Minibinder design review: a Flavobacteriales FkbM domain protein

The target is a methyltransferase FkbM domain-containing protein from Flavobacteriales.

Target sequence: MREYKINAWALPKIKQFRTYIDIGAHKGTTAIPYIEKFKRVYAFEPNPETNKFIPNSIKMFPYKLGDIEKETVLYADEGKKQFSVTQKTLDSFLFDNIDLIKVDVGNSELDVLMGSVNTIVRWHPVVIFRNDLVVDFFKELRYNIKKHDSDWIAWNE

Starting minibinder sequence: KTPEERALRFYLRKPKGKKRFIKQLRSQYGIDLDNVEDIPDNDELIKEYKKSFKEFKKKRRKQ

Here is the predicted structure of the unmutated complex.
């Protein structure tokens, strides 16, 4: 249930509601509450077993995000299934007007953020993440950072 | 230092970060760093990254 709600204490940090990017969107269920709030919702999920459930109102990109472009393999079902996936950087899409980014990709969040530096620095989105190991990335950007429940929120003044 | 530069320097300090950063420049922005006998220092890498991303953006937006 909590994954189906907008992060209420993050909302005051969001200056405009133009584009939301959900990185590691899985089936897209956590992005659904944002569809009516934002002009556009983008989702990145390379796994075809889950991304097929992402609703059409969300523009879905079937790519893994990271720090370099490459072809790689995604393992699923306890390693019993594998999929060839294309990895891209967020910056390579040259998206405009980004106000919120959620990053939930397991252990690859620093790689995602490294591939997103230009997007983040240009648009100053609020960023939601769960991985404690990337807090220092936002400290280097001199963003405000706060943890609420299991989520970290980073934002620029 | 700009926020972009601070983030890039943080990444360059991570294990294997410099190697990955050079890969990003080569693969993403088409910069040929293999023709340099010496690996550039971090200041040069950051300068080249900024230049290359500007050119990449300009090329994409011109259609």
């Amino acid at each position: 249930m909590r994954e189906y709600k907008i992060n209420a204490w993050a909302l005051p940090k969001i200056k405009q509601f133009r584009t939301y990017i959900d990185i590691g969107a899985h089936k897209g269920t956590t992005a659904i509450p944002y569809i009516e709030k934002f002009k556009r919702v983008y989702a990145f999920e390379p796994n075809p077993e889950t991304n097929k459930f992402i609703p059409n109102s969300i523009k879905m990109f079937p790519y893994k995000l990271g720090d370099i472009e490459k072809e790689t393999v995604l393992y699923a079902d306890e390693g019993k299934k594998q999929f060839s996936v294309t990895q891209k950087t967020l910056d390579s899409f040259l998206f405009d007007n980004i106000d919120l980014i959620k990053v939930d990709v397991g252990n690859s969040e620093l790689d995602v953020l490294m591939g997103s530096v230009n997007t983040i620095v240009r648009w100053h989105p609020v960023v939601i993440f769960r991985n404690d190991l990337v807090v220092d990335f936002f400290k280097e950007l001199r963003y405000n950072i706060k943890k609420h429940d299991s989520d970290w929120i980073a934002w620029n003044e | 230092k700009t926020p972009e530069e601070r983030a890039l320097r943080f990444y360059l300090r991570k294990p294997k970060g410099k190697k990955r950063f050079i890969k990003q420049l080569r693969s993403q922005y088409g910069i040929d760093l293999d023709n340099v006998e010496d690996i550039p220092d971090n200041d040069e890498l950051i300068k080249e990254y900024k230049k290359s991303f500007k050119e990449f953006k300009k090329k994409r937006r011109k259609q």

Nothing here is measured for binding; every structure and outcome comes from a computational prediction.

The first variant combines p.Arg6Glu, p.Arg13Gln and p.Lys57Thr, and it ranks worse than the starting design, which remains the incumbent. At the start, binder Arg6 in helix 1 hydrogen-bonds to the backbone of target Glu140, and binder Arg13 forms a salt bridge with the same glutamate. Binder Lys57, in helix 3, rests on target Leu94. The variant has no reliable placement on the target. Removing positive charge near Glu140 is a plausible cause, but the swaps cannot be judged separately.

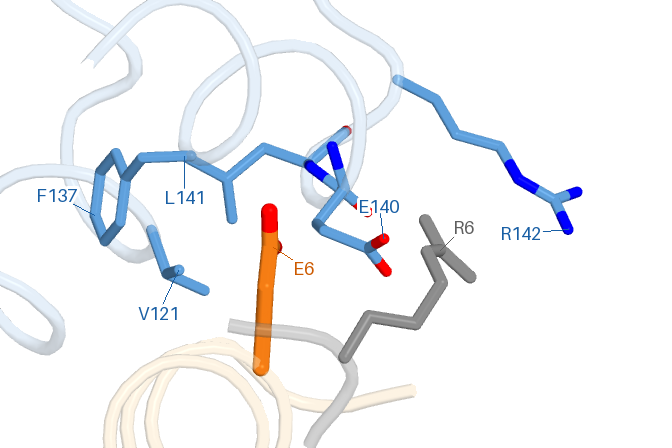
The p.Arg6Glu swap, overlaid on the earlier pose near target Glu140 and Arg142, with the old side chain gray, the new one orange and target residues blue. Throughout, dashed lines are the polar contacts of just the one model drawn; the text counts only contacts that most of the models share.

On its own, p.Arg20Gln also ranks worse. Binder Arg20, in helix 2, forms salt bridges with target Asp67 and Asp111, and with glutamine there the model settles on no convincing complex. Glutamine can donate hydrogen bonds but is shorter and neutral, which suggests that these aspartates favor a long, positive partner.

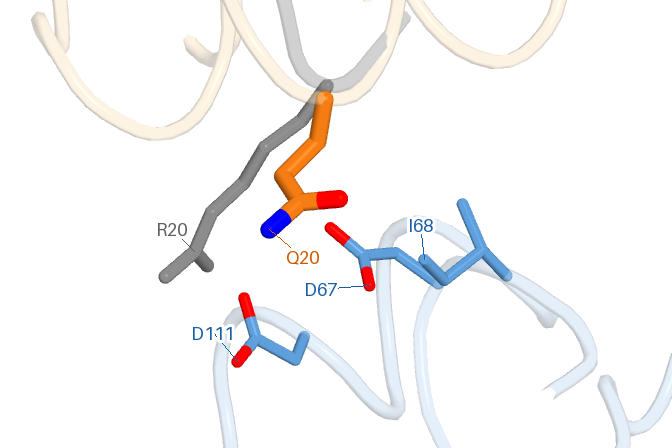
The p.Arg20Gln swap beside target Asp67, Ile68 and Asp111.

With p.Lys57Tyr, the ranking is essentially unchanged. The binder's lysine lies against target Leu94, close to the like charge of target Arg122. Tyrosine keeps the leucine contact and both touches and hydrogen-bonds to Arg122. Although that chemistry looks more comfortable, it brings no clear benefit, and the lysine stays.

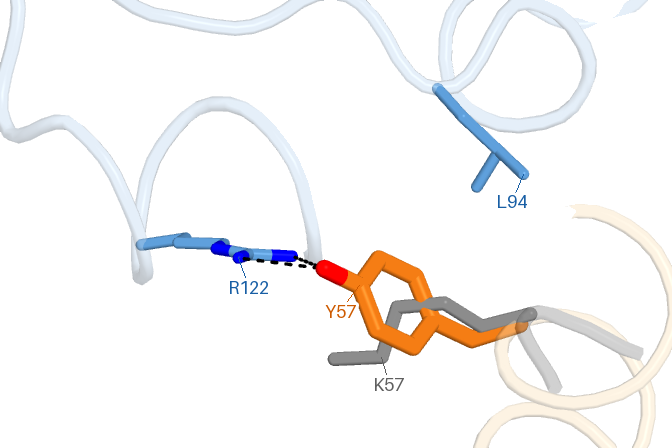
The p.Lys57Tyr swap with target Leu94 and Arg122.

The p.Gln28Pro variant ranks worse. Binder Gln28 sits in helix 2 against target Glu69, and its replacement leaves the binder's position uncertain. Proline has no hydrogen-bond donor and tends to disrupt helices, so either the lost polar side chain or a distorted backbone could be responsible.

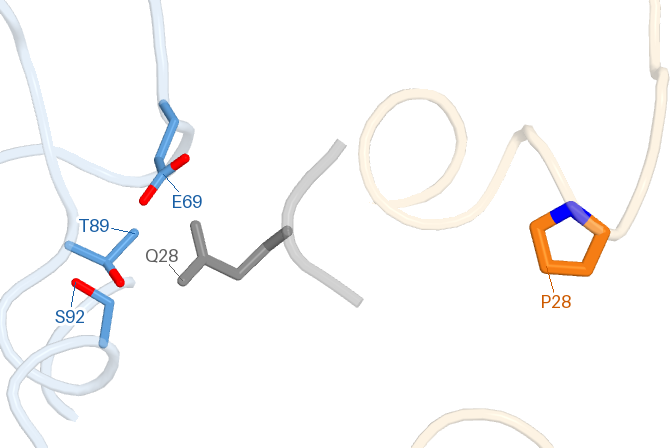
The p.Gln28Pro swap, overlaid on the earlier pose near target Glu69, Thr89 and Ser92.

Next comes p.Tyr11Arg, which ranks far better and becomes the incumbent. In helix 1, binder Tyr11 hydrogen-bonds to target Asp67 and leans on both it and Met114; the arginine keeps only the Met114 contact. Elsewhere, binder Phe10 reaches Met114 and binder Gln28 gains a hydrogen bond to the backbone of target Glu69, while some helix 1 packing and the salt bridge from binder Arg13 disappear. A positive charge may suit this acidic neighborhood, but Arg11 makes no salt bridge in this model, and the contacts do not explain so large a gain.

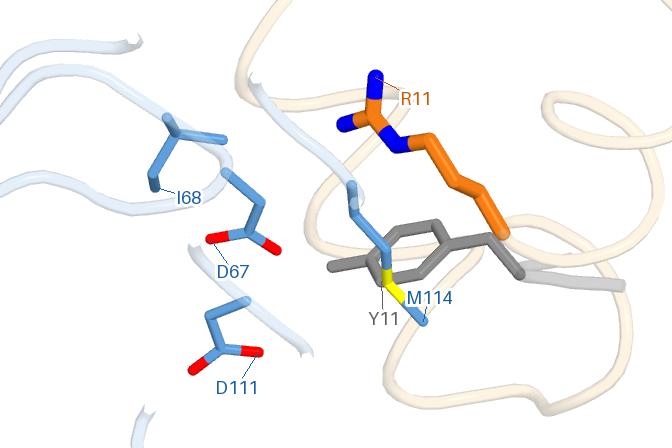
The p.Tyr11Arg swap among target Asp67, Ile68, Asp111 and Met114.

Together, p.Arg6Lys, p.Gln28His and p.Phe53Asn rank far worse, and no dependable pose emerges. The swaps touch every helix of the binder: Arg6 lies against target Glu140 and Arg142, Gln28 bonds to the backbone of target Glu69, and Phe53 covers target Asp91, Leu94 and Asn118. Lysine preserves the charge but not arginine's flat guanidinium group, histidine changes the hydrogen-bonding geometry, and asparagine gives up a broad nonpolar face. Any of these could matter.

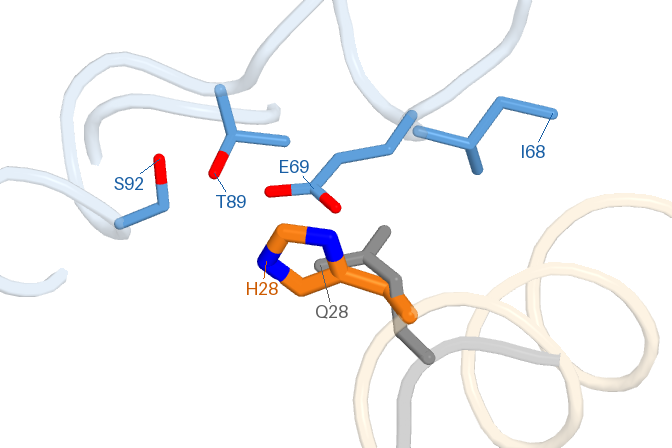
The p.Gln28His swap, overlaid on the earlier pose near target Ile68, Glu69 and Ser92.

The combination of p.Ala7Leu, p.Ser27Asn and p.Gln28Asn ranks better, and all three swaps are carried forward. In helix 1, binder Leu7 keeps alanine's contacts with target Val117 and Leu141 and extends to Phe137, apparently filling this hydrophobic patch more fully. In helix 2, binder Ser27 has no consistent partner, whereas Asn27 meets target Ile68 and hydrogen-bonds to the backbone of Glu69. Binder Asn28 retains the backbone bond to Glu69 and adds one to Asp67. Binder Arg11 now forms a salt bridge with Asp67, although binder Phe10 slips off target Leu110 and Met114. Both the nonpolar and the polar changes look useful, but the credit belongs to the set.

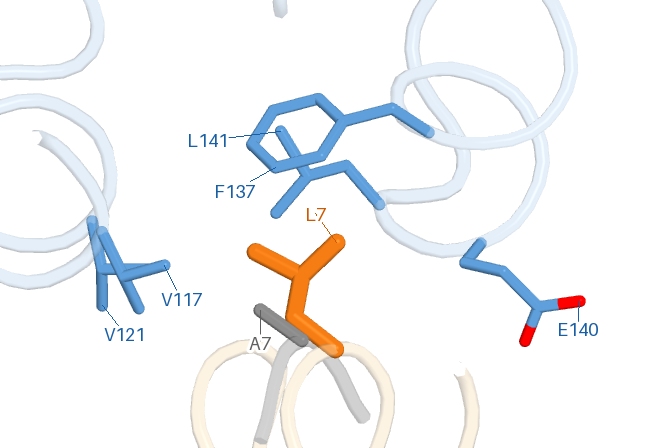
The p.Ala7Leu swap with target Val117, Phe137 and Leu141.

With p.Asn28Phe, the design ranks far worse. The binder's new ring touches target Glu69 and Ser92 but cannot reproduce asparagine's hydrogen bonds to the backbone of Asp67 and Glu69. Binder Arg20 also loses touch with target Ile68. Taken with the proline result, this suggests that the target loop favors an amide that can bond to its main chain over a nonpolar side chain.

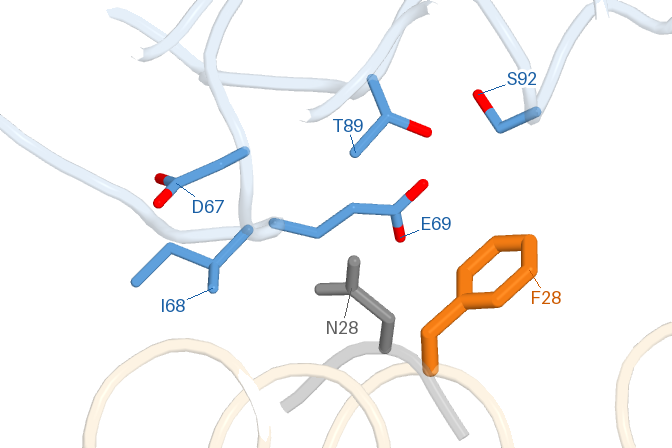
The p.Asn28Phe swap beside target Asp67, Glu69 and Ser92.

A variant carrying p.Phe10His, p.Arg11Phe and p.Phe53Ala likewise ranks far worse. Binder His10 stays against target Asp136 and Glu140 and adds a hydrogen bond to the latter. Binder Phe11 gives up the Asp67 salt bridge and lies on target Leu110, Met114 and Phe137. In helix 3, binder Ala53 only grazes target Asn118, abandoning Asp91 and Leu94, and the hydrogen bond from binder Tyr49 to Asn118 goes too. Lost helix 3 packing is a reasonable suspect, though this variant does not isolate it.

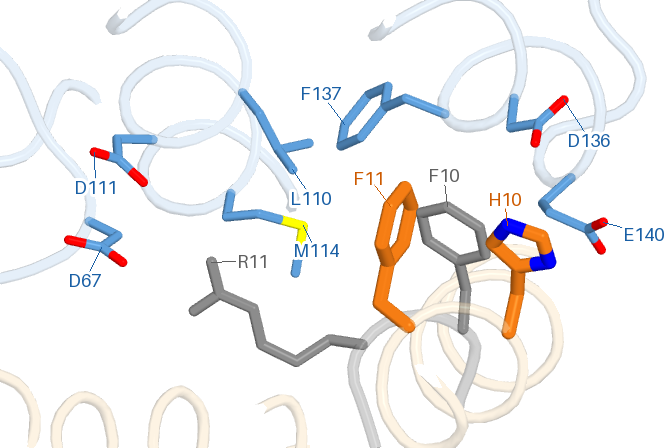
The p.Arg11Phe and p.Phe10His swaps near target Asp67, Met114, Asp136 and Glu140.

The single swap p.Arg11His ranks about level with the incumbent, so arginine is retained. Binder His11 loses the salt bridge to target Asp67, keeps Met114 and picks up Leu110. Helix 1 gains contacts with target Glu140 and Leu141, while helix 2 sheds some with Ile68 and Glu69. The salt bridge therefore seems dispensable here, perhaps because other packing compensates.

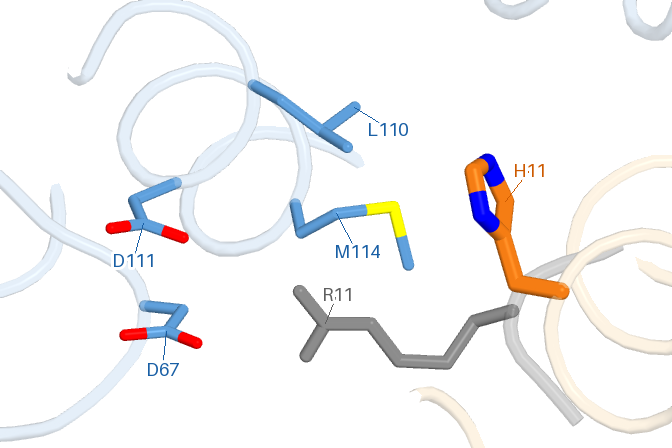
The p.Arg11His swap among target Asp67, Leu110, Asp111 and Met114.

The p.Arg6Leu variant ranks far worse. Binder Arg6 hydrogen-bonds to the backbone of target Glu140 while lying against Arg142, despite their shared charge. Leucine removes that possible repulsion but also the hydrogen bond, and the model can no longer place the binder with confidence. The arginine appears to contribute more than its charged neighbor costs.

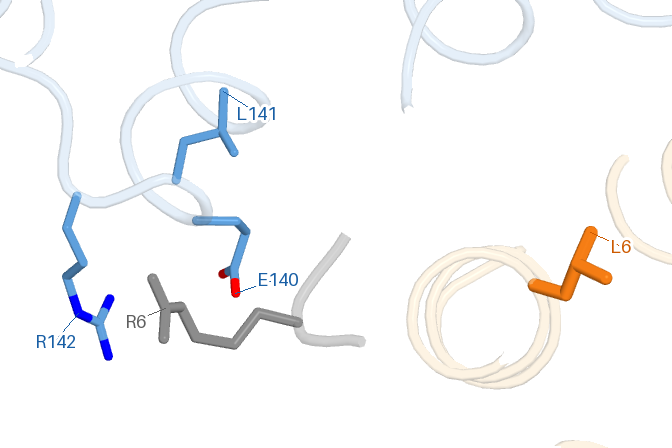
The p.Arg6Leu swap, overlaid on the earlier pose near target Glu140, Leu141 and Arg142.

At the same position, p.Arg6Tyr ranks far worse as well, again without a trustworthy pose. Tyrosine could in principle stack against target Arg142 and donate a hydrogen bond, but its rigid ring may hold the hydroxyl away from the Glu140 backbone. Both single swaps point toward a need for arginine's particular reach and geometry.

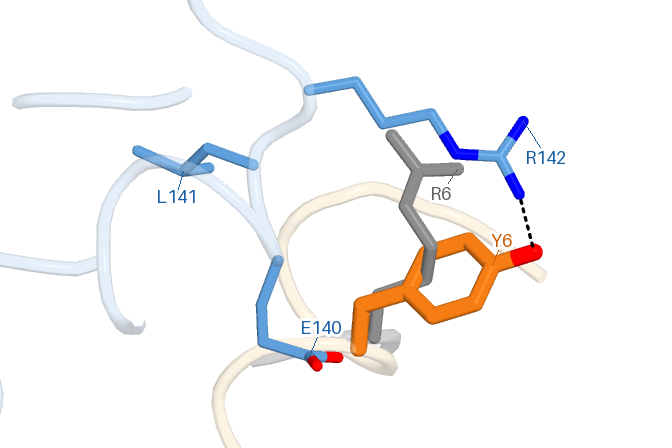
The p.Arg6Tyr swap with target Glu140, Leu141 and Arg142.

Near the start of helix 1, p.Glu4Thr ranks better and gives a new incumbent. Binder Glu4 rests on target Val117 and Val121, whereas threonine only brushes those valines and Asn118. Binder Phe10, meanwhile, gains contact with target Phe137. Taking a charged side chain away from a hydrophobic surface may let the helix sit more favorably, since the threonine itself makes little direct contact.

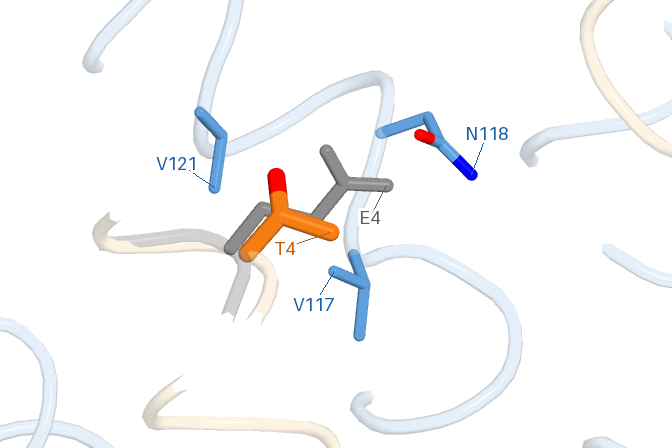
The p.Glu4Thr swap near target Val117, Asn118 and Val121.

Adding p.Pro3Asp, p.Lys14Gln and p.Glu48Leu leaves the ranking about where it is, and the swaps are dropped. Binder Asp3 keeps proline's contact with target Val121 and reaches Leu141. In the binder loop after helix 1, Gln14 settles on target Leu110, which lysine only skims. Binder position 48, in helix 3, has no steady partner with either side chain. The extra contacts are peripheral and seem to add little.

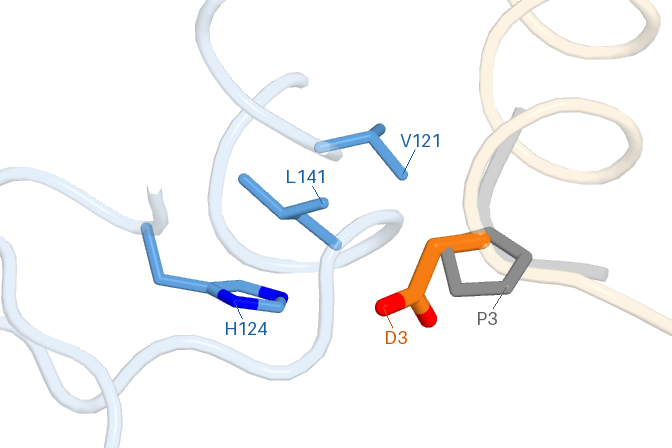
The p.Pro3Asp swap with target Val121, His124 and Leu141.

The variant with p.Arg6Asp, p.Phe10Tyr and p.Gln24His ranks far worse and yields no well-defined complex. In the incumbent, binder Arg6 bonds to the backbone of target Glu140, binder Phe10 lies across target Asp136, Phe137 and Glu140, and binder Gln24 bonds to the backbone of target Asp67. Aspartate cannot donate arginine's hydrogen bond and puts a negative charge near Glu140. That fits the earlier losses at position 6, although the added hydroxyl at 10 or the ring at 24 may contribute.

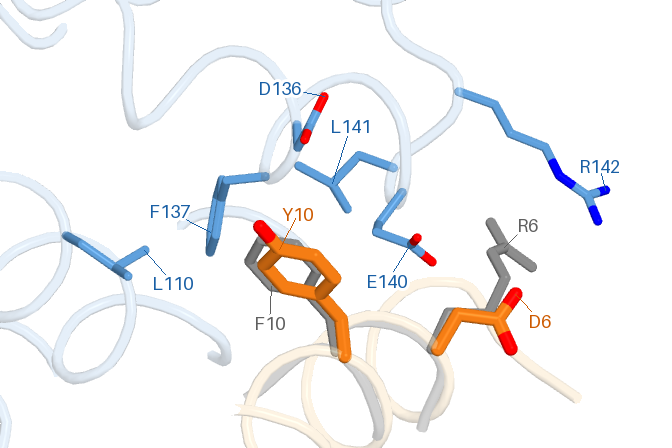
The p.Phe10Tyr and p.Arg6Asp swaps, overlaid on the earlier pose near target Asp136, Phe137, Glu140 and Arg142.

When p.Pro3Asp and p.Lys14Gln are joined by p.Asp32Lys, the ranking shows no real change, and the incumbent stands. Binder Asp3 again touches target Val121 and Leu141, and binder Gln14 again meets target Leu110. Binder position 32 lies in a loop with no lasting target contact before or after, which may be why reversing its charge is tolerated in this combination.

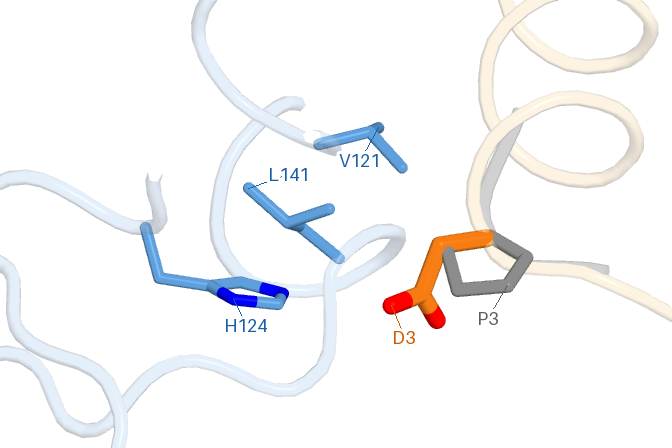
The p.Pro3Asp swap beside target Val121, His124 and Leu141.

The p.Gln24Ala variant ranks about the same as the incumbent and is not adopted. In helix 2, alanine loses glutamine's hydrogen bond to the backbone of target Asp67 and only lightly touches Asp67 and Ile68. Binder Leu7 and Phe10 gain contacts with target Glu140 and Met114, respectively. Those gains may compensate, or the bond may be redundant, since binder Asn28 engages the same stretch of backbone in the incumbent.

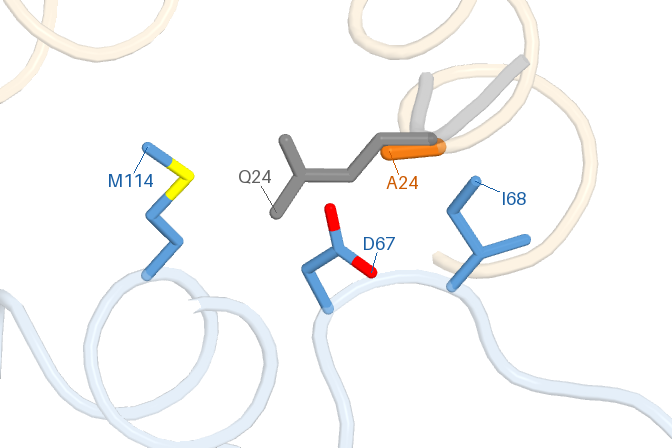
The p.Gln24Ala swap near target Asp67, Ile68 and Met114.

In helix 3, p.Lys57Leu ranks far worse. Binder Leu57 rests on target Leu94 just as lysine does, and the only contact lost is a distant one, between binder Phe10 and target Phe137. This hardly accounts for the size of the drop. Tyrosine was tolerated here in an earlier background, so positive charge does not seem essential; a longer side chain with a polar tip may be what suits the site.

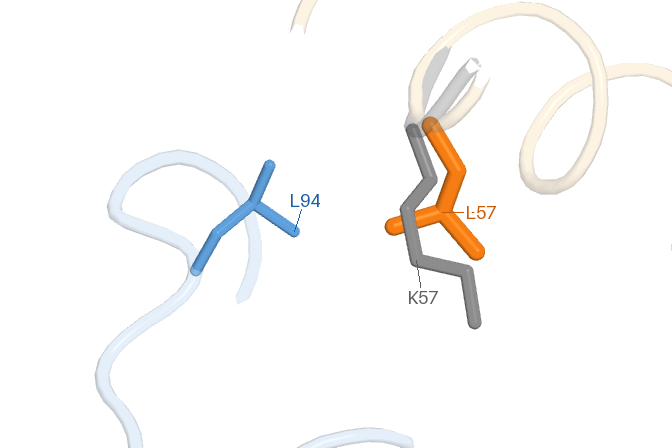
The p.Lys57Leu swap against target Leu94.

The best design overall carries p.Glu4Thr, p.Ala7Leu, p.Tyr11Arg, p.Ser27Asn and p.Gln28Asn. It ranks far better than the starting design, and its interface is predicted with confidence.

Final minibinder sequence: KTPTERLLRFRLRKPKGKKRFIKQLRNNYGIDLDNVEDIPDNDELIKEYKKSFKEFKKKRRKQ

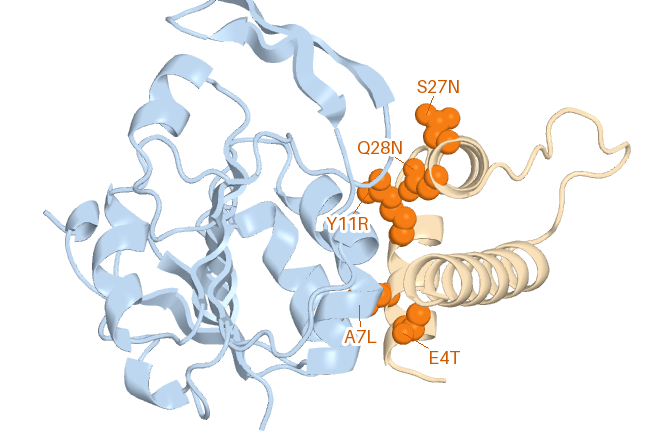
The whole final complex, with the target pale blue, the binder pale orange and the side chains that differ from the start shown as orange spheres.

The predictions favor a binder that covers the target's hydrophobic patch and meets the acidic residues around it with arginines and amides. On binder helix 1, they favor Arg6 against the backbone of target Glu140, nonpolar Leu7 and Phe10 around target Phe137, and a small, neutral threonine over glutamate at position 4. At binder position 11, beside target Met114, arginine is strongly preferred to the original tyrosine, and histidine does about as well as arginine. On helix 2, they favor Arg20 between target Asp67 and Asp111, with Asn27 and Asn28 bonding to the backbone of the loop from Asp67 to Glu69; Gln24 can shrink to alanine. The support for Leu7, Asn27 and Asn28 over their starting residues comes from a joint change.

On binder helix 3, the modelled interface relies on aromatic Phe53 and Phe56 over target Leu94, Tyr49 bonding to target Asn118, Arg60 bonding to the backbone of target Ser92, and Arg61 pairing with target Asp96, though none of these is tested alone. Lysine or tyrosine suits binder position 57. The predictions argue against replacing Arg6, neutralizing Arg20, putting proline or phenylalanine at 28, or putting leucine at 57. Shrinking Phe53 also deserves caution, as both variants that include such a swap rank far worse.